# Tuning a minibinder against TsaE

The target is TsaE from Actinomycetota, a protein involved in making the tRNA modification threonylcarbamoyladenosine. Its binding site combines a loop bearing hydrophobic side chains, a short strand, and a helical region where glutamates lie among nonpolar residues.

Target sequence: MTAEFVSEGPDDTEHIGAGIAALLAPGDVVVLRGDLGAGKTTLVRAAARALGVEGPVTSPTFAIANSYAGRLPVAHLDAWRLGDPDDEELGLALECVGPEVVAFVEWPDSVLHGLPEPRVRVDIAHGGGDRRVLRLDGADPGTDASLEALCDDLRARHRNA

Starting minibinder, 77 residues: MTAEERIEREMAAIYERNGLISPFLLRLLRGRDRDERRRRARIRLARRHVDLAMEAMPPADQRALSRLFERFVELRQ

The two are predicted to dock like this:
Amino acid sequence: MTAEFVSEGPDDTEHIGAGIAALLAPGDVVVLRGDLGAGKTTLVRAAARALGVEGPVTSPTFAIANSYAGRLPVAHLDAWRLGDPDDEELGLALECVGPEVVAFVEWPDSVLHGLPEPRVRVDIAHGGGDRRVLRLDGADPGTDASLEALCDDLRARHRNA
Amino acid sequence: MTAEERIEREMAAIYERNGLISPFLLRLLRGRDRDERRRRARIRLARRHVDLAMEAMPPADQRALSRLFERFVELRQ
């Protein structure tokens, strides 16, 4: 089942990112889809900070891949500008992904076949103004339940604020 | 310091002054492959990285980066 959350702005998107990070272990991959400006990098920045990364986390669009040292090693990739890599290029691009690393992959379609099954899939759609609709899918029912609980918790905070 | 290391340092400096991160590129450039197909793919991917980075740079930095990368490729032949 897909967990869905309506984010009212960057703070909400950041809370979801931090919540997703709490579910991750070494070797996990999170893939992110959404149009330019939808909030993919905002979400990843918050997730990386929750994993202990200090300093700026910038979009890897012009760098293809960034690596960060947190409490867990973090890889952040943007496959949009990578184009349609052949098998050797794909292997080289994904060298930073592995069993000791948590990886966030924006625009994953061209590289998805080279990745382990993503622990979490994130789709972000614009909802007008600062609003975004986040759709979250886990690799298994346990992850789906955790994502649903995350969304429920944040909605409850908004009602009680 | 080798000519390759000097080129890598200069490329990294251009990235840095343009607010870009170069460690992935440097890993590509420093990697060595015995397999010719993988070696060629490494150079193609590094060029793609450089081409993308140049989109975010003023023309003088674009020209400097392009020249450095071409010299690096020539040294590897």
């Amino acid at each position: 089942m897909t967990a869905e959350f309506v984010s009212e702005g960057p703070d909400d998107t950041e809370h979801i990112g931090a919540g997703i990070a709490a579910l991750l272990a070494p070797g996990d991959v999170v893939v992110l889809r959404g149009d330019l400006g939808a909030g993919k990098t905002t979400l990843v920045r918050a997730a990386a900070r929750a994993l202990g990364v200090e300093g700026p986390v910038t979009s890897p669009t012009f760098a293809i891949a960034n690596s960060y040292a947190g409490r867990l090693p973090v890889a952040h990739l943007d496959a949009w500008r990578l184009g349609d890599p052949d098998d050797e290029e794909l292997g080289l691009a994904l060298e930073c992904v592995g069993p000791e690393v948590v990886a966030f992959v924006e625009w994953p379609d061209s590289v998805l076949h080279g990745l382990p099954e993503p622990r979490v899939r994130v789709d972000i759609a614009h909802g007008g103004g600062d609003r975004r609709v986040l759709r979250l899918d886990g690799a298994d029912p346990g992850t789906d339940a955790s994502l649903e609980a995350l969304c429920d918790d944040l909605r409850a905070r908004h009602r009680n604020a | 310091m080798t000519a390759e290391e000097r080129i890598e340092r200069e490329m990294a400096a251009i990235y840095e002054r343009n607010g870009l991160i170069s460690p992935f590129l440097l890993r590509l450039l420093r990697g060595r492959d015995r397999d010719e197909r993988r070696r060629r793919a490494r150079i193609r991917l590094a060029r793609r990285h450089v081409d993308l980075a140049m989109e975010a740079m003023p023309p003088a930095d674009q020209r400097a980066l392009s020249r450095l990368f071409e010299r690096f490729v020539e040294l590897r032949q």

At the start, the binder's third helix supplies most of the contacts, reaching from target E88 and L92 to F62, while binder F24 in helix 2 rests on target I64, A65 and A93. Every structure and change in binding described here comes from computation, not measurement.

## Trial 1: A56L

Binder A56, in helix 3, lies against target F62. With leucine here, predicted affinity is essentially unchanged. The larger side chain finds no new partner, and binder L52 loses touch with target I64. The starting design remains the running best.

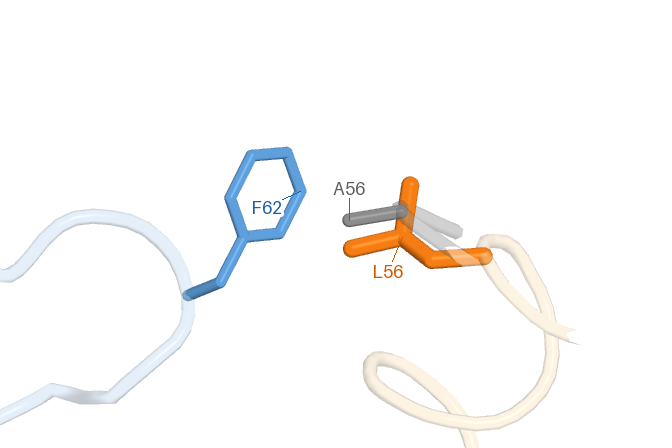
A56L beside target F62, with the old side chain gray, the new one orange and the target blue. The close-ups each come from a single predicted structure, whose polar contacts are dashed; the discussion ignores those that don't recur across predictions.

## Trial 2: R32P+R47E

Neither binder R32, in a loop, nor R47, in helix 3, keeps a steady hold on the target. Predicted binding is weaker, and the pair is dropped. The replacements make no lasting contacts either, so the interface offers no clear explanation.

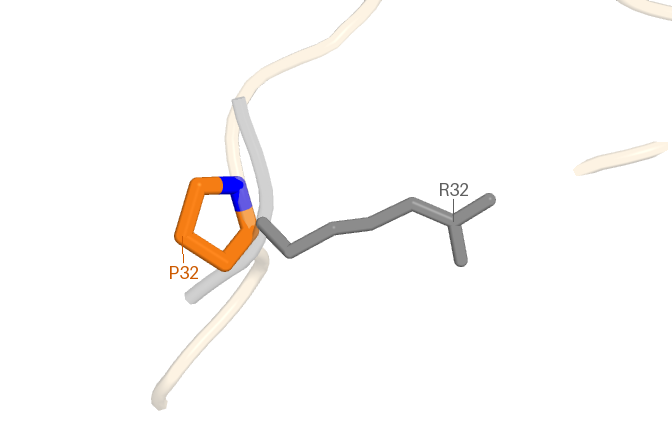
R32P, with no target residue near enough to draw.

## Trial 3: I21N+E55Q

Binder loop residue I21 grazes target T58, A63, N66 and Y68, while E55 in helix 3 forms a salt bridge with target R81. Predicted affinity rises, making this the running best.

N21 sits against target N66 and hydrogen-bonds to the S67 backbone. Q55 trades the salt bridge for contact with target F62, and binder A53 gains a backbone hydrogen bond to F62. An amide may suit the strand's polar groups, but either mutation could be responsible.

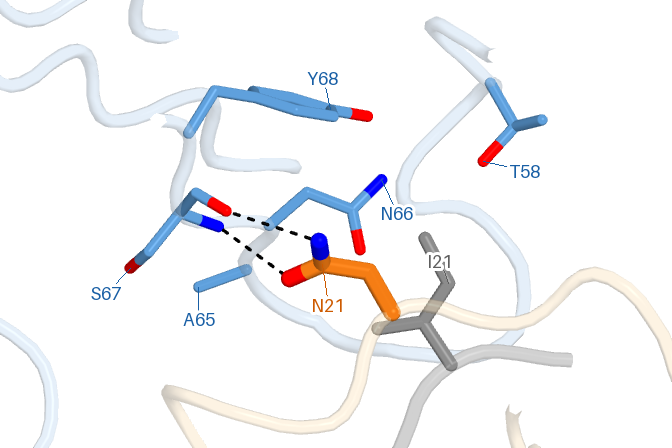
I21N near target N66, S67 and Y68.

## Trial 4: H49T

In helix 3, binder H49 contacts target A63 and I64 and hydrogen-bonds to the A63 backbone. Predicted binding is stronger with threonine, which is carried forward. T49 only brushes those residues, so added contact cannot explain the gain; histidine may have been crowded or costly to bury.

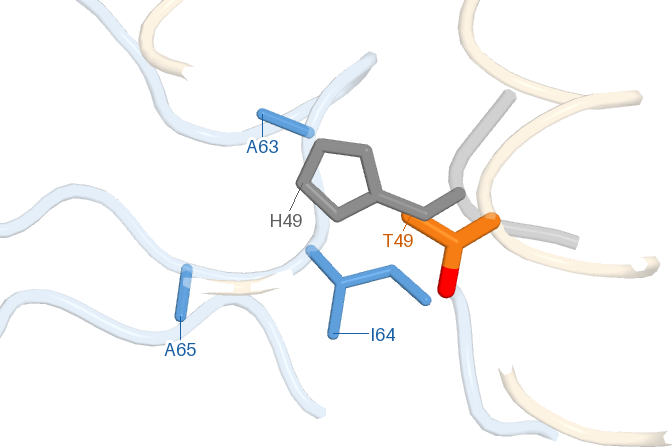
H49T beside target A63, I64 and A65.

## Trial 5: E36P+T49V

Both binder positions lie in helix 3, where E36 has no regular partner and T49 lightly touches target A63 and I64. Predicted affinity falls, and neither mutation is kept. P36 makes no steady contact, while V49 settles against target I64. Valine resembles threonine in size, so the lost hydroxyl may matter, though this pair alone cannot show it.

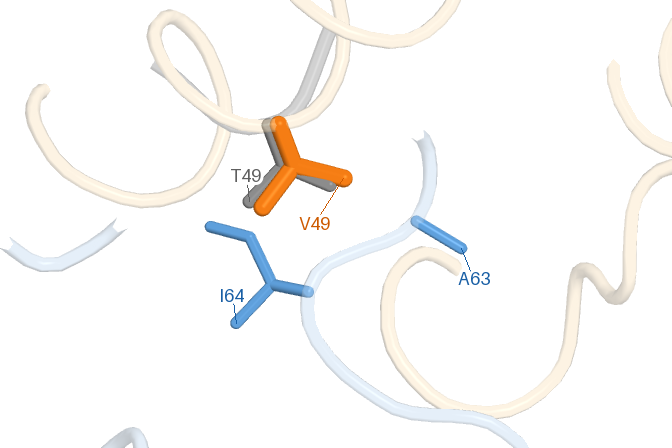
T49V beside target A63 and I64.

## Trial 6: F24N+R42F

Binder F24 covers target I64, A65 and A93, and R42 in helix 3 leans on target L92. Predicted binding is far weaker, so the running best stands. The variant cannot be placed reliably on the target. Removing an aromatic ring from a hydrophobic patch is a plausible cause, although R42F may contribute.

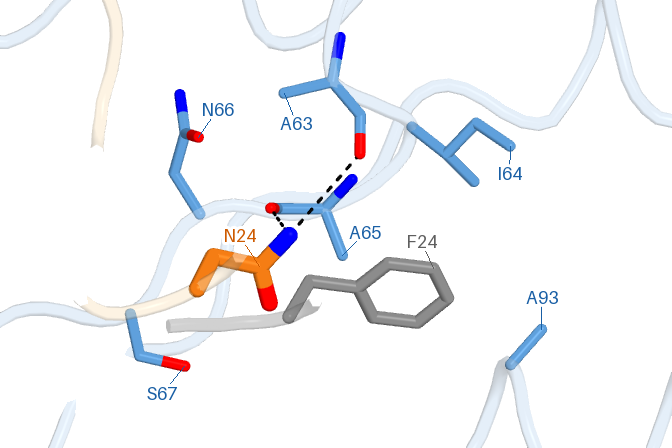
F24N with target residues including I64, A65 and A93.

## Trial 7: E36P

Binder E36, which lacks a target partner, now changes alone. Predicted affinity holds level, and glutamate stays. Proline likewise makes no lasting contact and is perhaps tolerated because it sits at the start of the helix. This points to T49V, alone or in combination, as the liability in trial 5.

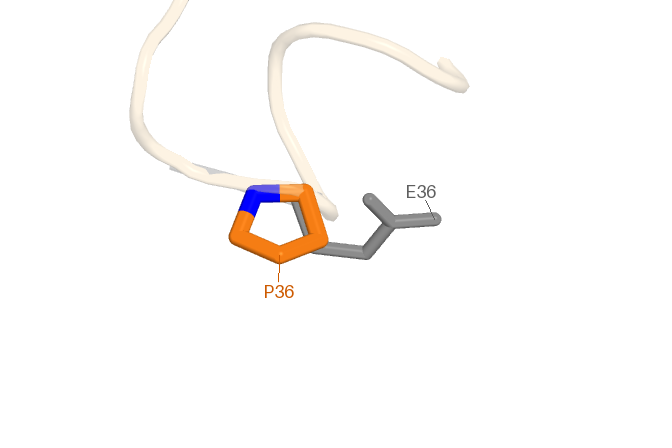
E36P, with no target residue within drawing range.

## Trial 8: R48F+L52I

In helix 3, binder R48 forms a salt bridge with target E89 and a hydrogen bond to the L82 backbone, while L52 touches target F62, I64 and R81. Predicted binding is about the same, and the pair is not adopted. I52 keeps leucine's partners, F48 has no steady ones, and binder Q55 gains a hydrogen bond to target R81. The arginine's bonds appear dispensable or compensated.

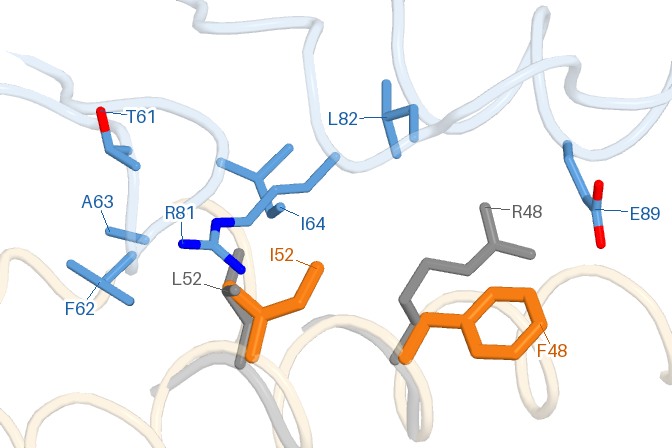
R48F+L52I among target F62, I64, R81, L82 and E89.

## Trial 9: N21Q+P23D

Binder N21 contacts target N66 and the S67 backbone, and P23 in helix 2 rests on target S67. The mutations leave predicted affinity much as it was, and the running best stays. Q21 touches target N66 and hydrogen-bonds to Y68, while D23 bonds to the backbone and side chain of target S67. These bonds may merely repay the cost of displacing water.

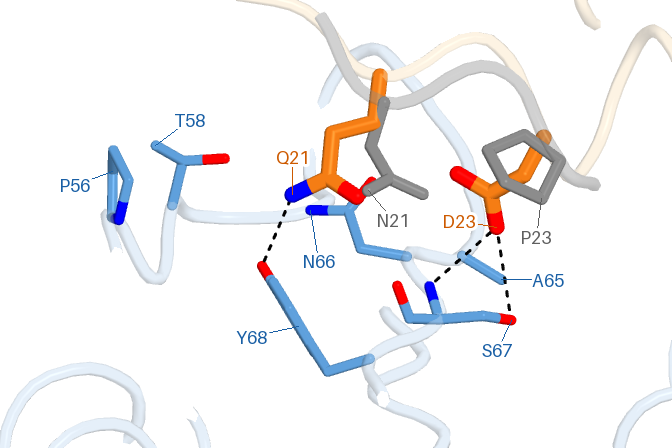
N21Q+P23D along target N66, S67 and Y68.

## Trial 10: A41Y

Binder A41, in helix 3, sits against target E88 and E89. Predicted affinity falls sharply, and alanine is retained. Y41 contacts target D86 and E88, and binder R42 gains a salt bridge to target E95. The ring is probably too bulky for a place where the helix approaches the target closely.

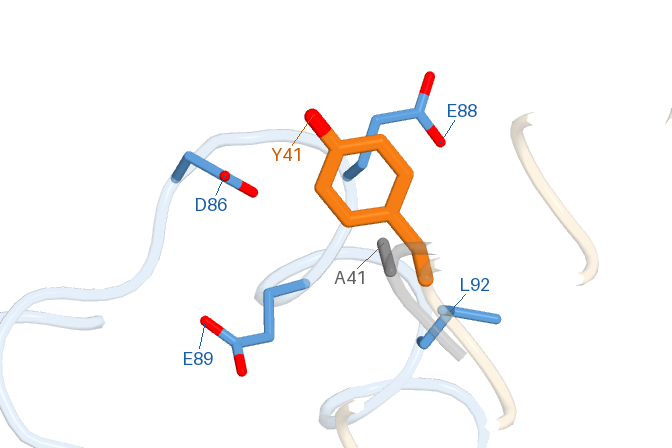
A41Y near target D86, E88, E89 and L92.

## Trial 11: P23T+R27M

In helix 2, binder P23 touches target S67, and R27 touches target C96. Together the mutations give stronger predicted binding and join the running best.

T23 keeps the contact with target S67 and hydrogen-bonds to its backbone, as binder N21 gives up that bond. M27 lies across target E95 and C96. Threonine may suit the strand, and flexible, nonpolar methionine the cysteine's surroundings, but their contributions cannot be separated.

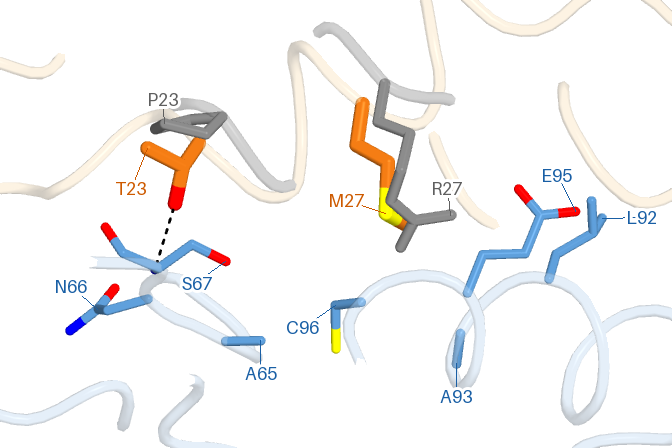
P23T+R27M with target S67, E95 and C96.

## Trial 12: R48L

Binder R48 still bonds to target E89 and the L82 backbone. Leucine makes no clear difference to predicted affinity and is not kept. It nestles against target L82, while binder A53 forms a backbone hydrogen bond with target F62. As in trial 8, this salt bridge seems optional.

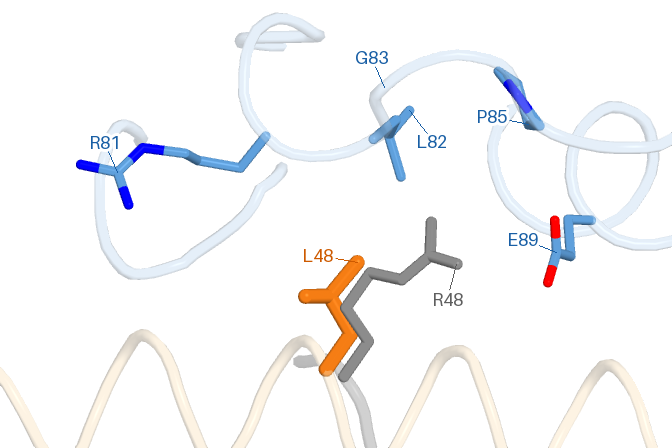
R48L near target R81, L82 and E89.

## Trial 13: T23Q+L45K

Binder T23 bonds to the target S67 backbone, and L45 in helix 3 presses against target L92 and A93. Predicted binding becomes much weaker, and the pair is discarded. No dependable bound arrangement emerges. Burying lysine's charge on a nonpolar patch is a likely cause, though T23Q may share the blame.

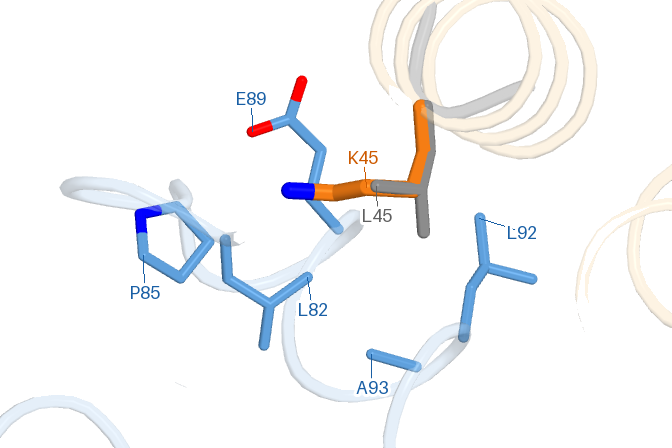
L45K laid onto the earlier design's pose, near target E89, L92 and A93.

## Trial 14: L45H

This time binder L45, the partner of target L92 and A93, changes alone. Predicted affinity falls, so leucine stays. H45 hydrogen-bonds to target E89 and touches L92 but leaves A93. Binder R44 loses its salt bridges to target D86 and E89, and T49 its contact with target I64. A polar ring seems to fit poorly and unsettle its neighbors.

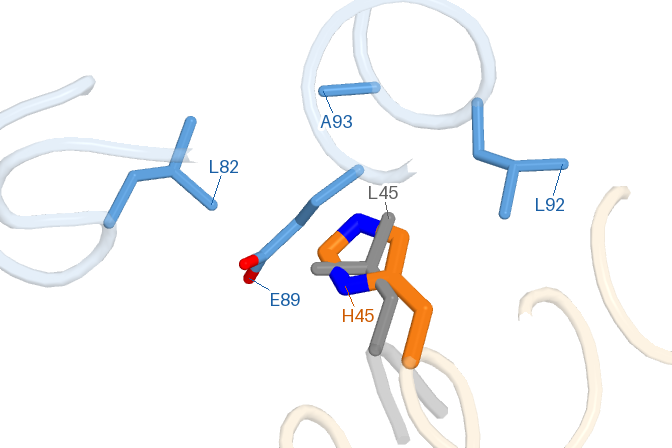
L45H among target L82, E89, L92 and A93.

## Trial 15: R9E+N21M

Binder R9, in helix 1, has no stable target contact, and N21 touches target N66. Predicted binding is comparable, leaving the running best in place. E9 also lacks a partner, M21 reaches target N66 and Y68, and binder L20 meets target F62. Position 21 apparently does not require an amide.

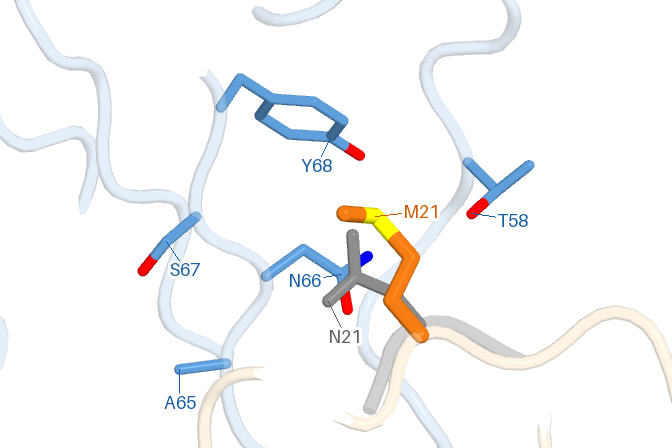
N21M beside target N66, S67 and Y68.

## Trial 16: T23G+M27I

Binder T23 engages target S67, while M27 spans target E95 and C96. A large fall in predicted affinity rules the pair out. G23 loses the hydrogen bond and scarcely reaches S67, and I27 retains only C96. Glycine's flexibility and isoleucine's branching could each disturb helix 2, and contacts also shift elsewhere in the interface.

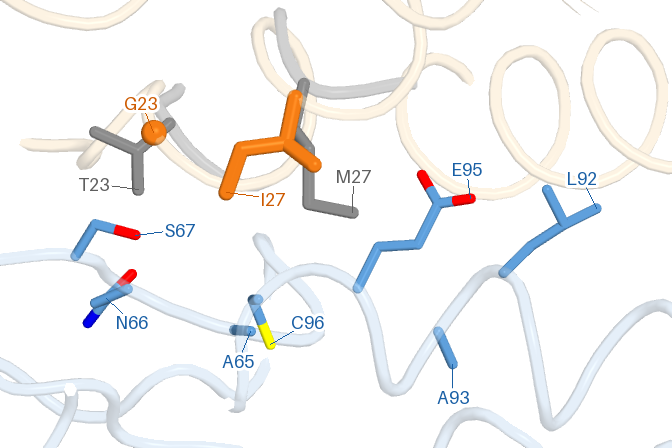
T23G+M27I with target S67, E95 and C96.

## Trial 17: N21Q

Binder N21, resting on target N66, is lengthened by a methylene group. Predicted affinity hardly moves, and asparagine remains. Q21 keeps that contact and hydrogen-bonds to the target S67 backbone, but binder T23 loses its hold on S67. The positions may be competing for the same partner.

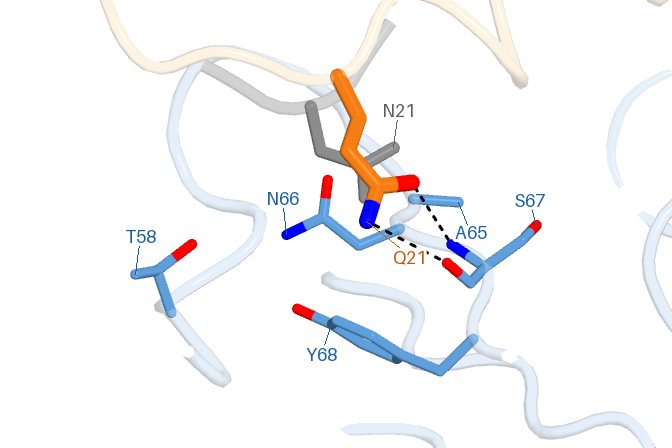
N21Q near target N66, S67 and Y68.

## Trial 18: A56I

Binder A56 again starts against target F62. Isoleucine leaves predicted binding similar and is not carried forward. It touches the same ring, as binder L20 now does. Together with trial 1, this suggests that extra bulk is accepted here but earns nothing.

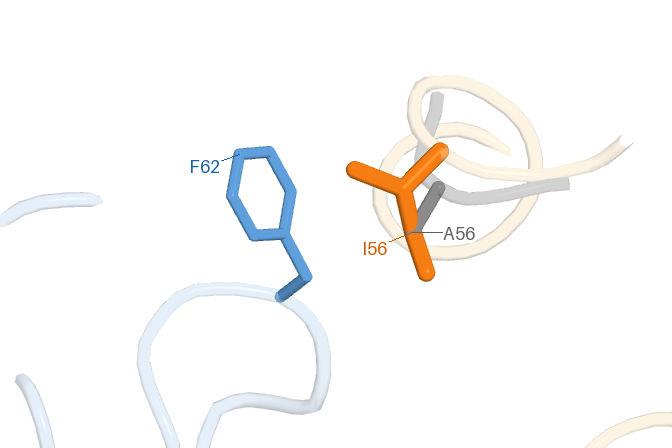
A56I beside target F62.

## Trial 19: M27F+L45F

Binder M27 contacts target E95 and C96, and L45 contacts target L92 and A93. Predicted binding is far weaker, and both mutations are rejected. F27 keeps only E95, F45 adds target L82 and E89, and binder T49 loses target I64. The rings may wedge the surfaces apart, though neither is tested alone.

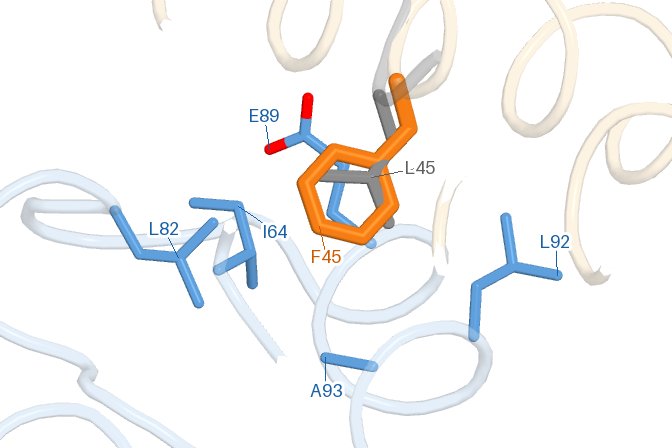
L45F among target L82, E89, L92 and A93.

## The resulting design

The overall best carries I21N+P23T+R27M+H49T+E55Q, from trials 3, 4 and 11. Its predicted binding is far stronger than that of the starting design, and its interface is modelled with confidence.

Final sequence: MTAEERIEREMAAIYERNGLNSTFLLMLLRGRDRDERRRRARIRLARRTVDLAMQAMPPADQRALSRLFERFVELRQ

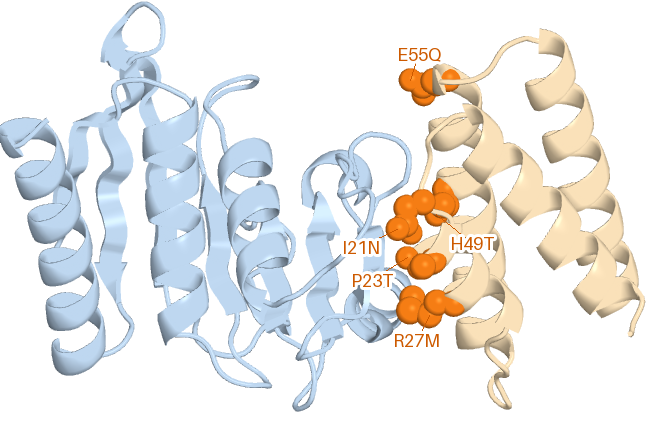
The final complex, with the target pale blue, the binder pale orange and side chains that differ from the start as orange spheres.

## What TsaE wants from a binder

The predictions favor a hydrophobic center: binder F24 on target I64, A65 and A93, binder L45 on target L92 and A93, and an aliphatic residue at 52 against target F62 and I64. Of these, leucine at 45 has the most direct support. Nearby, they favor a small alanine at binder position 41 and threonine at 49.

At the rim, the favored combinations are binder T23 with M27, facing target S67 and C96 respectively, and binder N21 with Q55. Binder R38 and R44 pair with the target's acidic residues, although neither is tested by mutation. Positions 21, 48 and 56 accept several side chains.

The predictions argue against bulk at 41 and histidine at 45. On the less certain evidence of paired mutations, they also disfavor lysine or phenylalanine at 45, valine at 49, F24N+R42F, T23G+M27I and R32P+R47E. Additional contacts alone do not reliably raise predicted affinity; side chains that fit without disturbing their neighbors appear to matter more.